Editing an antibody Fv against L-dopachrome isomerase

The target is an arthropod L-dopachrome isomerase: MPVLTVNTNVPADRIPADFLETSSKIVADTLGKPISYVMVHIAAGQQMSFAGDRATPCANCTLSSIGCISASQNKKTSKAISDLLDSKLAIPSDRMYINFVDLQPCNVGFNGSTF

The starting binder is an antibody Fv with heavy and light variable domains: VH: QVQLQQSDAELVKPGASVKISCKASGYDLTKDLLHWVKQKPEQGLEWIGYIFASVDLVKYNEKFKGKATLTADKSSSTAYMQLNSLTSEDSAVYFCKMETGGYWGQGTTLTVSS VL: DIVMTQSQKFMSTSLGNRVSVTCKASQNVGISLAWFQQKPGQSPKTLIYSASSRNSGVPDRFTGSGSGTDFTLTINNVQSEDLAEYFCQQTLESPETFGGGTKLEIK

Predicted structure:
């Protein structure tokens, strides 16, 4: 059940049509999780600043997952997401944060139940 | 506009290995997924796998594990596919394909002949 | 593996006509479907990604539609340069499988 949330000041009309597909694939394959349980959400055109600069592209991201959240895995996932956002959205790697959240199965609702 | 240039056609003997290259112009291919595809005239297209070189992530079609090895050289912006223990079943045209923009290389024809 | 089926191996049409190439997935792939054109002796060219999004430089007479398991590539006002083989590919999960292809002939 990985969920990637991206909040960015990049305008909505600059989000490639394939962004959700490509990002879902990278999340699934980087974490070794089934893509059928991956969610990606992007909120574009947000009022944001990074280091006092509100014009240059930036992002505030969260990746939550049941497992596959660890010091070594997070470094790989951070690199993958940073390169994705740079290549697809022109967001510099030093203008984004990614918050990693390890979730317990009982704390994730799905299909009227939990994991 | 991105252009992918692949290495020249290869004629090799059974049991040999070959390394096919794919080079991107005007784009850093290490920051994108680069796919490899096999085409045989009678059997259509088969997805071999992809490489996301910046994270050392490689994903293989199980059918090609052990047959194909995907690598890249970041300094030259060049991706490679090595094919091992070649047989006549490996005779095909091999393509690289970039995820972003959907650009395809021109193809590399491999002929394995005894 | 997700099996992609293009039931029509060959199609024949005349200039200016409208043709539809179909592709069926063995399970739900959402909109993770691409269409490619391959002219004789050439590499494939990406026409459509995400089921309906035209790739850069592709004429608007090429239209992709569908979601889930049933997908269609529609070519309006067929031109002589559209003589090619057309492939679908699901891009949802590994292995990212292709359809068997549909050869379009122009009378």
């Amino acid at each position: 059940m990985p969920v990637l949330t991206v909040n960015t000041n990049v305008p909505a009309d600059r989000i490639p049509a394939d962004f959700l597909e490509t990002s879902s694939k990278i999340v699934a394959d980087t974490l070794g999780k089934p893509i059928s349980y991956v969610m990606v959400h992007i909120a574009a055109g947000q009022q944001m600043s990074f280091a006092g600069d509100r014009a240059t592209p930036c992002a505030n991201c969260t990746l939550s997952s049941i497992g596959c959240i660890s010091a070594s895995q997070n470094k790989k996932t951070s690199k993958a997401i940073s390169d994705l956002l740079d290549s697809k959205l022109a967001i510099p790697s030093d203008r984004m944060y990614i918050n990693f959240v390890d979730l317990q199965p009982c704390n994730v609702g799905f299909n009227g139940s939990t994991f | 506009q991105v252009q992918l240039q692949q290495s020249d056609a290869e004629l090799v003997k059974p049991g040999a290995s070959v390394k096919i290259s794919c080079k991107a112009s005007g784009y850093d291919l290490t920051k994108d997924l680069l796919h490899w595809v096999k085409q045989k005239p009678e059997q259509g297209l088969e997805w071999i796998g992809y490489i996301f070189a910046s994270v050392d992530l490689v994903k293989y079609n199980e059918k090609f594990k052990g047959k194909a090895t995907l690598t890249a050289d970041k300094s030259s912006s060049t991706a490679y596919m090595q094919l091992n223990s070649l047989t006549s079943e490996d005779s095909a045209v091999y393509f690289c394909k970039m995820e972003t923009g959907g650009y395809w290389g021109q193809g590399t024809t491999l002929t394995v002949s005894s | 593996d997700i099996v992609m089926t293009q039931s029509q191996k060959f199609m024949s049409t005349s200039l200016g006509n409208r043709v539809s190439v179909t592709c069926k997935a063995s399970q739900n792939v959402g909109i993770s479907l691409a269409w490619f054109q391959q002219k004789p002796g050439q590499s494939p060219k990406t026409l459509i990604y995400s089921a309906s999004s035209r790739n850069s430089g592709v004429p608007d007479r090429f239209t992709g539609s569908g979601s889930g398991t049933d997908f269609t590539l529609t070519i309006n006002n067929v031109q002589s340069e559209d003589l090619a083989e057309y492939f679908c590919q699901q891009t949802l999960e590994s292995p990212e499988t292709f359809g068997g292809g549909t050869k379009l002939e122009i009378k």

The site is mostly helical. One stretch of the target runs from loop residues Ala17 and Asp18 through Glu21, Thr22, Lys25, Ile26, Asp29 and Thr30. Another runs from Lys76 to Lys88 and includes Ala80, Asp83 and Asp86. The heavy chain reaches both, while the light chain meets the first. Numbering is sequential along each chain. All structures and outcomes here are computed predictions about the interface, with nothing measured. The baseline is the best design so far.

1. What does light Tyr49Arg do to affinity? It raises it, by prediction. This framework tyrosine rests against target Ala17 and Asp18, whereas arginine forms a salt bridge with Asp18. A positive partner apparently suits the acidic loop better than a ring does. Arg49 is carried forward into the baseline.

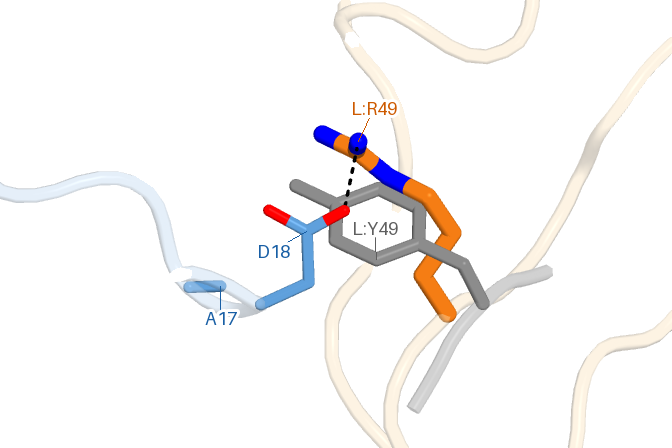
Light Tyr49Arg beside target Ala17 and Asp18, with the old side chain gray, the new one orange and target residues blue. Each close-up shows one of several predicted models, with close polar atoms joined by dashes; the text follows the consensus of the predictions, so the two can differ.

2. How would you sum up heavy Phe52Trp + light Ile31Leu + light Thr91Leu? Greatly reduced predicted binding. Heavy Phe52, in CDR-H2, covers nonpolar target Ile26 and Ala80, while the light residues only graze target Glu21 and Lys25. The variant cannot be placed reliably, so its contacts are unknown. Tryptophan may be too bulky, but its effect is not isolated.

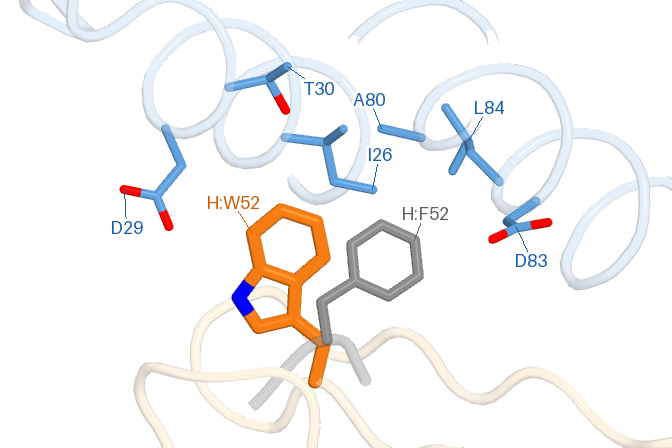
Heavy Phe52Trp near target Ile26, Ala80 and Leu84.

3. Does heavy Val55Ala + heavy Lys59Asp + light Arg49Ala raise binding? It doesn't; predicted binding falls sharply, and no dependable pose emerges. Heavy Val55 lies against target Lys79 and Ala80, while heavy Lys59 and light Arg49 form salt bridges with target Asp29 and Asp18 respectively. Removing those positive charges, and setting an acid opposite Asp29, plausibly spoils the charge match.

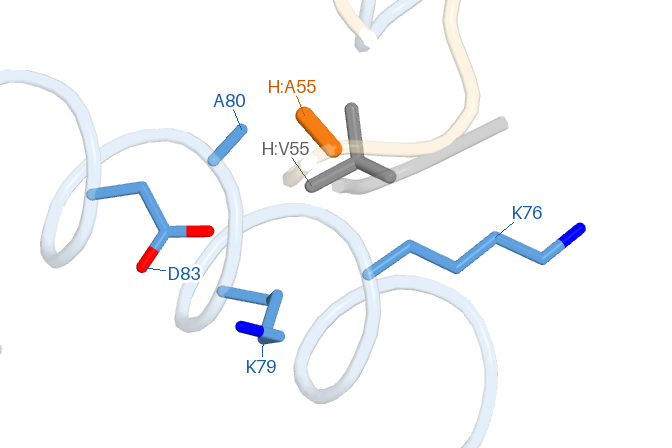
Heavy Val55Ala, overlaid on the baseline pose, near target Lys79 and Ala80.

4. Would heavy Lys31Arg + light Ser53Arg + light Glu93Leu make binding worse or better? Worse, as modelled. In CDR-H1, Arg31 keeps lysine's salt bridge to target Asp86 and backbone hydrogen bond to Ser87, but its packing shifts from Asp83 to those residues. Both light positions, previously marginal, engage: Arg53 hydrogen-bonds to the backbone of target Ala17, and Leu93 leans on target Ile35. These contacts do not explain the decline.

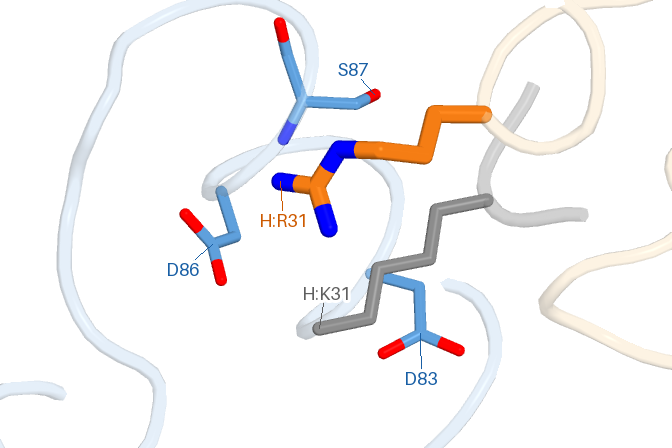
Heavy Lys31Arg beside target Asp83, Asp86 and Ser87.

5. Gain, loss or no change from light Glu93Gln? Essentially no predicted change. Both side chains merely brush target Ile35 from CDR-L3, suggesting that the charge at this peripheral position matters little. The baseline keeps glutamate.

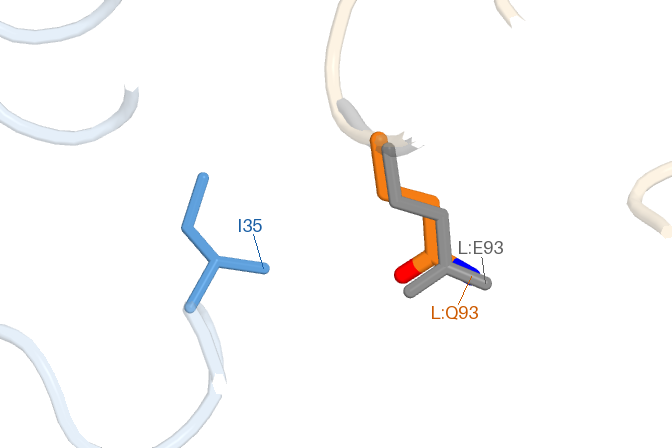
Light Glu93Gln near target Ile35.

6. Is heavy Tyr27Asn + heavy Phe52Leu + heavy Ser54Asp at least as good as the baseline? No, it is predicted to fall far short, and its placement is uncertain. Heavy Tyr27 hardly reaches target Ser87, but heavy Phe52 covers target Ile26 and Ala80, and heavy Ser54 hydrogen-bonds to target Asp83. Leucine may cover less of that patch, and aspartate could repel Asp83; the effects cannot be separated.

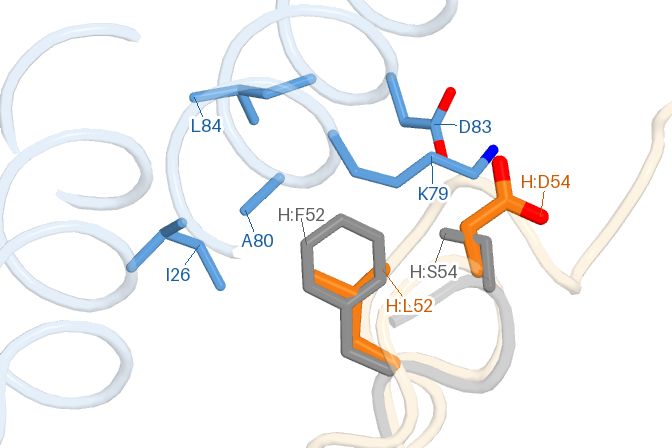
Heavy Phe52Leu + heavy Ser54Asp, overlaid on the baseline pose, near target Ile26, Ala80 and Asp83.

7. What happens to affinity with light Ile31Val + light Ser32Val + light Ser50Tyr? It is predicted to drop. The CDR-L1 residues skim target Glu21, and their valine replacements hold no steady contact. In CDR-L2, Ser50's hydrogen bond to target Glu21 gives way to a ring lying against Asp18 and Glu21. That may be a poor exchange on an acidic surface, though the valines could also contribute.

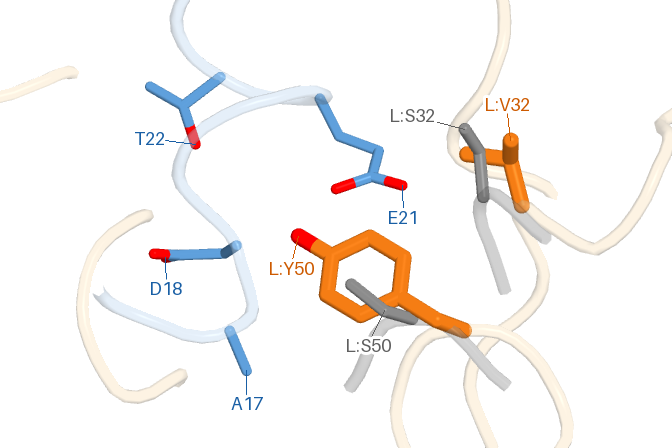
Light Ser50Tyr + light Ser32Val near target Asp18 and Glu21.

8. What is the consequence of heavy Leu33Tyr + heavy Val55Ile + heavy Lys59Thr? Much weaker computed binding, with no trustworthy pose. Heavy Leu33 meets target Ile26, and heavy Val55 meets target Lys79 and Ala80, so larger replacements might crowd the helices. Threonine also cannot reproduce lysine's salt bridge to target Asp29. Any of these could be responsible.

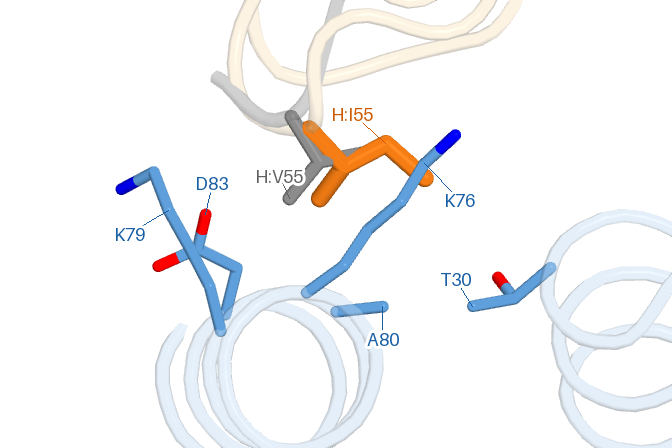
Heavy Val55Ile near target Lys76, Lys79 and Ala80.

9. Does heavy Tyr27Phe + heavy Tyr50Trp + heavy Lys59Arg strengthen binding? It does, in the prediction. Phe27 settles against target Ser87, which tyrosine scarcely reaches. Trp50 trades a hydrogen bond to target Asp29 for packing against it, and Arg59 retains the salt bridge there while giving up lysine's packing. Elsewhere, heavy Leu33 gains contact with target Thr22, heavy Leu57 reaches target Thr30, and light Ser50 hydrogen-bonds to the backbone of target Ala17. The whole interface seems to sit more snugly, although no single edit can take the credit. All three are carried forward into the baseline.

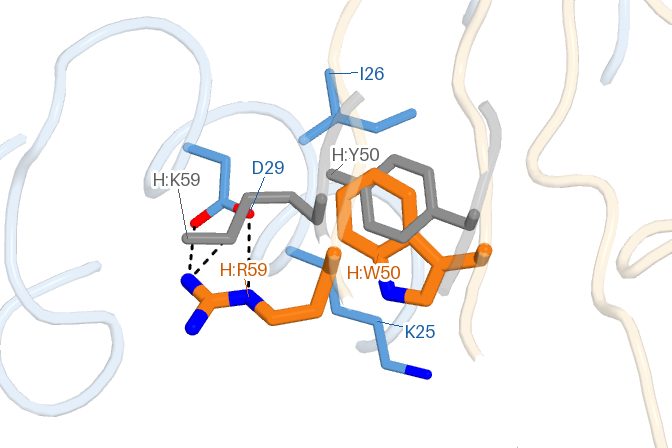
Heavy Tyr50Trp + heavy Lys59Arg beside target Lys25, Ile26 and Asp29.

10. Would heavy Phe52Met bind worse or better? Far worse, by prediction. Phenylalanine lies across target Ile26 and Ala80, whereas methionine yields no reliable arrangement of the complex. Since this edit stands alone, it suggests that being hydrophobic is insufficient here: the flat, rigid ring probably matters.

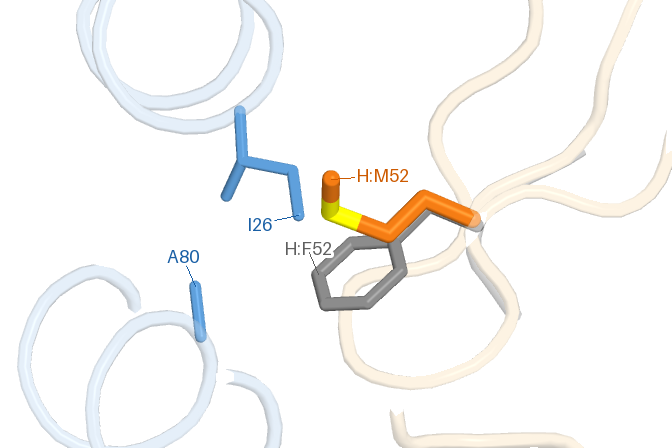
Heavy Phe52Met, overlaid on the baseline pose, near target Ile26 and Ala80.

11. Is light Ser50Arg a gain, a loss or neither? A large predicted loss. Arginine keeps serine's hydrogen bond to the backbone of target Ala17 and adds packing against Ala17 and Asp18, without forming a salt bridge. The contacts alone do not account for the loss, though this and the earlier tyrosine variant hint that the position prefers a small residue.

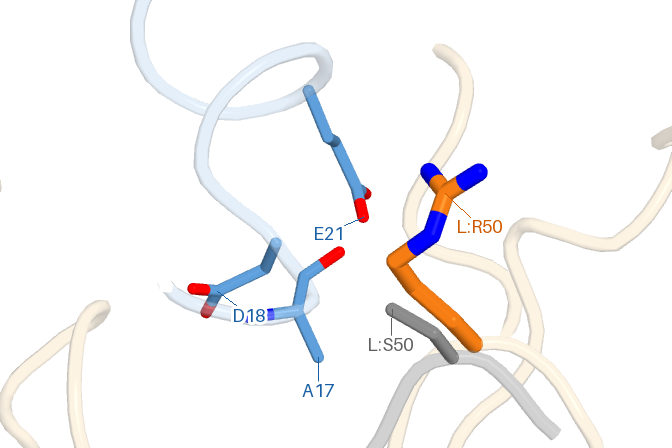
Light Ser50Arg beside target Ala17, Asp18 and Glu21.

12. Does heavy Lys31Tyr + heavy Thr100Leu + light Thr91Asp clear the baseline's bar? No, predicted binding is far below it, and the pose is unresolved. Tyrosine cannot supply lysine's salt bridge to target Asp86, and leucine lacks a hydroxyl to replace threonine's hydrogen bond to target Lys88. Light Thr91 hydrogen-bonds to target Glu21, which aspartate might repel. Each edit plausibly disrupts a polar pairing.

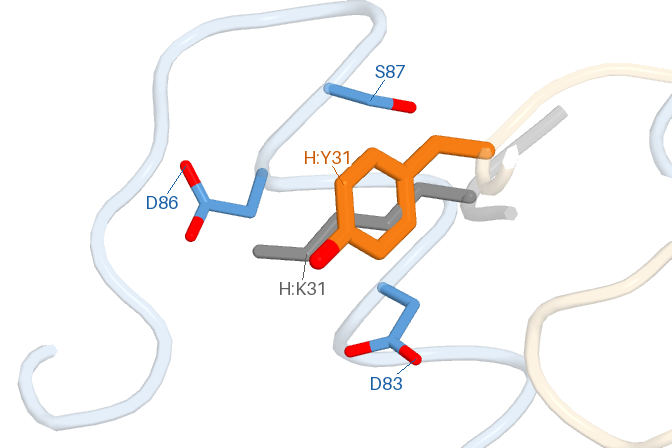
Heavy Lys31Tyr near target Asp83, Asp86 and Ser87.

13. What does heavy Trp50Ala do to affinity? It greatly reduces it, as computed. Tryptophan presses against target Asp29, while alanine makes no lasting contact. Neighbours adjust: heavy Arg59 and Leu57 gain packing against target Asp29 and Lys76, but heavy Leu33 and Ser54 lose theirs against target Thr22 and Asp83. A large aromatic side chain probably helps seat the surrounding loops.

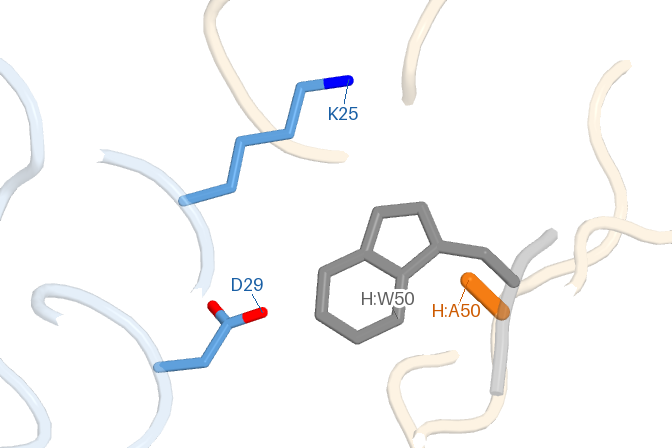
Heavy Trp50Ala near target Lys25 and Asp29.

14. How does binding fare with heavy Lys31His + heavy Val55Asp + light Leu92Lys? It is predicted to weaken greatly, with no convincing pose. Histidine, mostly neutral, is probably a poor substitute in the salt bridge to target Asp86. Aspartate brings charge where valine nestles against target Lys76, Lys79 and Ala80, and nearby lysines do not guarantee that an acid will fit. Light Leu92 only grazes target Glu21, but its replacement may contribute too.

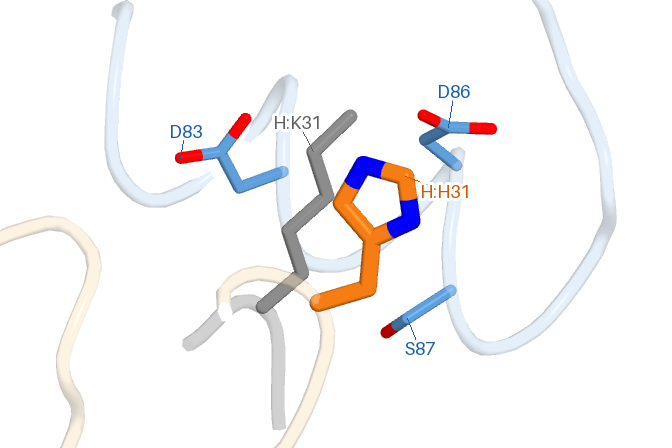
Heavy Lys31His, overlaid on the baseline pose, near target Asp83, Asp86 and Ser87.

15. Does light Ser32Arg raise binding? It doesn't; it lowers modelled binding steeply. Serine hardly meets target Glu21, while arginine lies against it and forms a salt bridge. However, light Thr91 loses its backbone hydrogen bond to target Lys25. Accommodating the long side chain may cost more than the new charge pair returns.

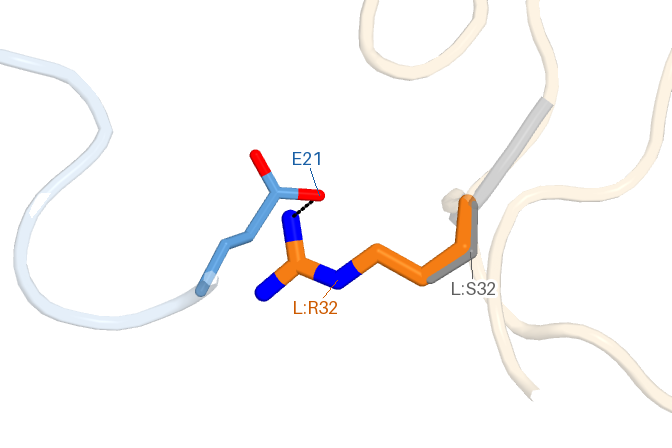
Light Ser32Arg beside target Glu21, with the baseline overlaid on the variant's pose.

16. Would heavy Phe52Val leave the binder worse or better? Much worse in predicted binding. Valine only brushes target Ile26 and no longer reaches Ala80. Heavy Lys31 also loses its backbone hydrogen bond to target Ser87, and heavy Leu33 and Ser54 lose packing against target Thr22 and Asp83. The phenyl ring thus appears to support contacts on both helices.

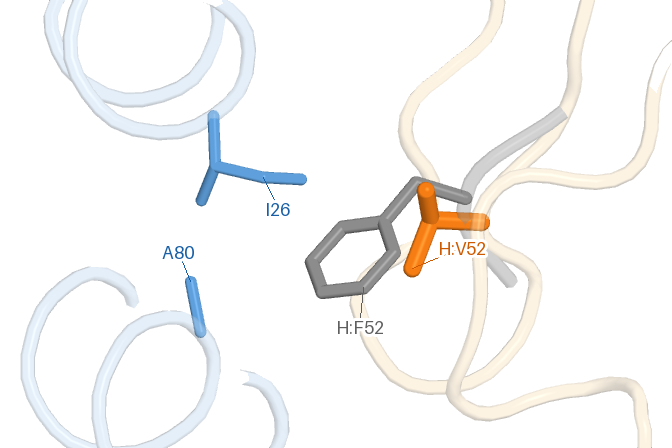
Heavy Phe52Val near target Ile26 and Ala80.

17. Can heavy Lys31Asn + heavy Leu33Val + light Ser32Tyr match the baseline? No, it is predicted to miss by a wide margin, and its new contacts cannot be trusted. Asparagine lacks the charge that pairs with target Asp86, and valine may be too short for leucine's contacts with target Thr22, Lys25 and Ile26. Tyrosine adds bulk where serine skims target Glu21. Which matters most remains open.

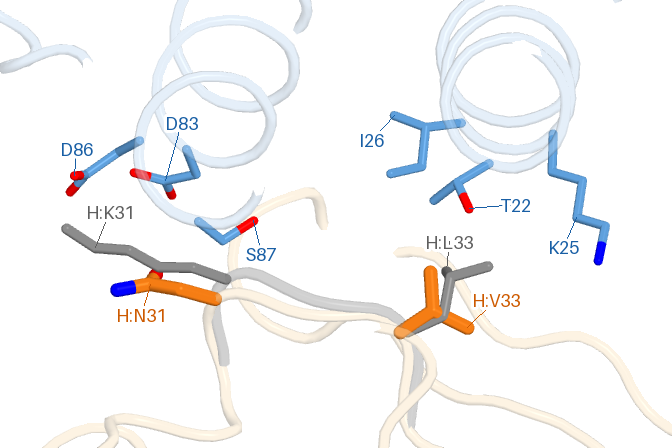
Heavy Lys31Asn + heavy Leu33Val, overlaid on the baseline pose, near target Thr22, Ile26 and Asp86.

The best design comes from trial 9. It carries light Tyr49Arg + heavy Tyr27Phe + heavy Tyr50Trp + heavy Lys59Arg, has a confidently modelled interface, and is predicted to bind far better than the start.

Its sequence is: VH: QVQLQQSDAELVKPGASVKISCKASGFDLTKDLLHWVKQKPEQGLEWIGWIFASVDLVRYNEKFKGKATLTADKSSSTAYMQLNSLTSEDSAVYFCKMETGGYWGQGTTLTVSS VL: DIVMTQSQKFMSTSLGNRVSVTCKASQNVGISLAWFQQKPGQSPKTLIRSASSRNSGVPDRFTGSGSGTDFTLTINNVQSEDLAEYFCQQTLESPETFGGGTKLEIK

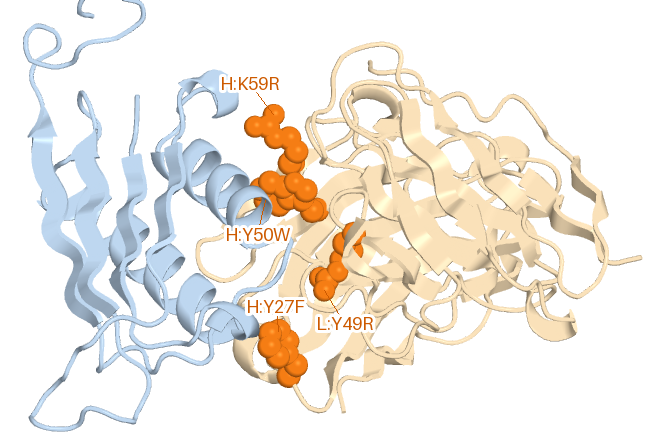
The final complex, with the target pale blue, the binder pale orange and side chains that differ from the start as orange spheres.

What, then, does this target want? The predictions favor an aromatic centre, with heavy Phe52 over target Ile26 and Ala80 and heavy Trp50 against target Asp29, flanked by aliphatic heavy Leu33, Val55 and Leu57. Around it, they favor positive partners for the target's aspartates: light Arg49 for Asp18, heavy Arg59 for Asp29 and heavy Lys31 for Asp86. The best design also retains heavy Glu99 and light Glu96 opposite target Lys25, and small hydrogen-bonding residues at heavy 54 and 100 and light 50 and 91.

Single edits directly support the choices at heavy 50 and 52 and light 32, 49 and 50; the others rest on grouped edits or modelled contacts. The predictions argue against replacing heavy Phe52, stripping the ring from heavy 50, placing acids opposite target acids, or enlarging light Ser32 and Ser50, even when the larger side chain adds a contact.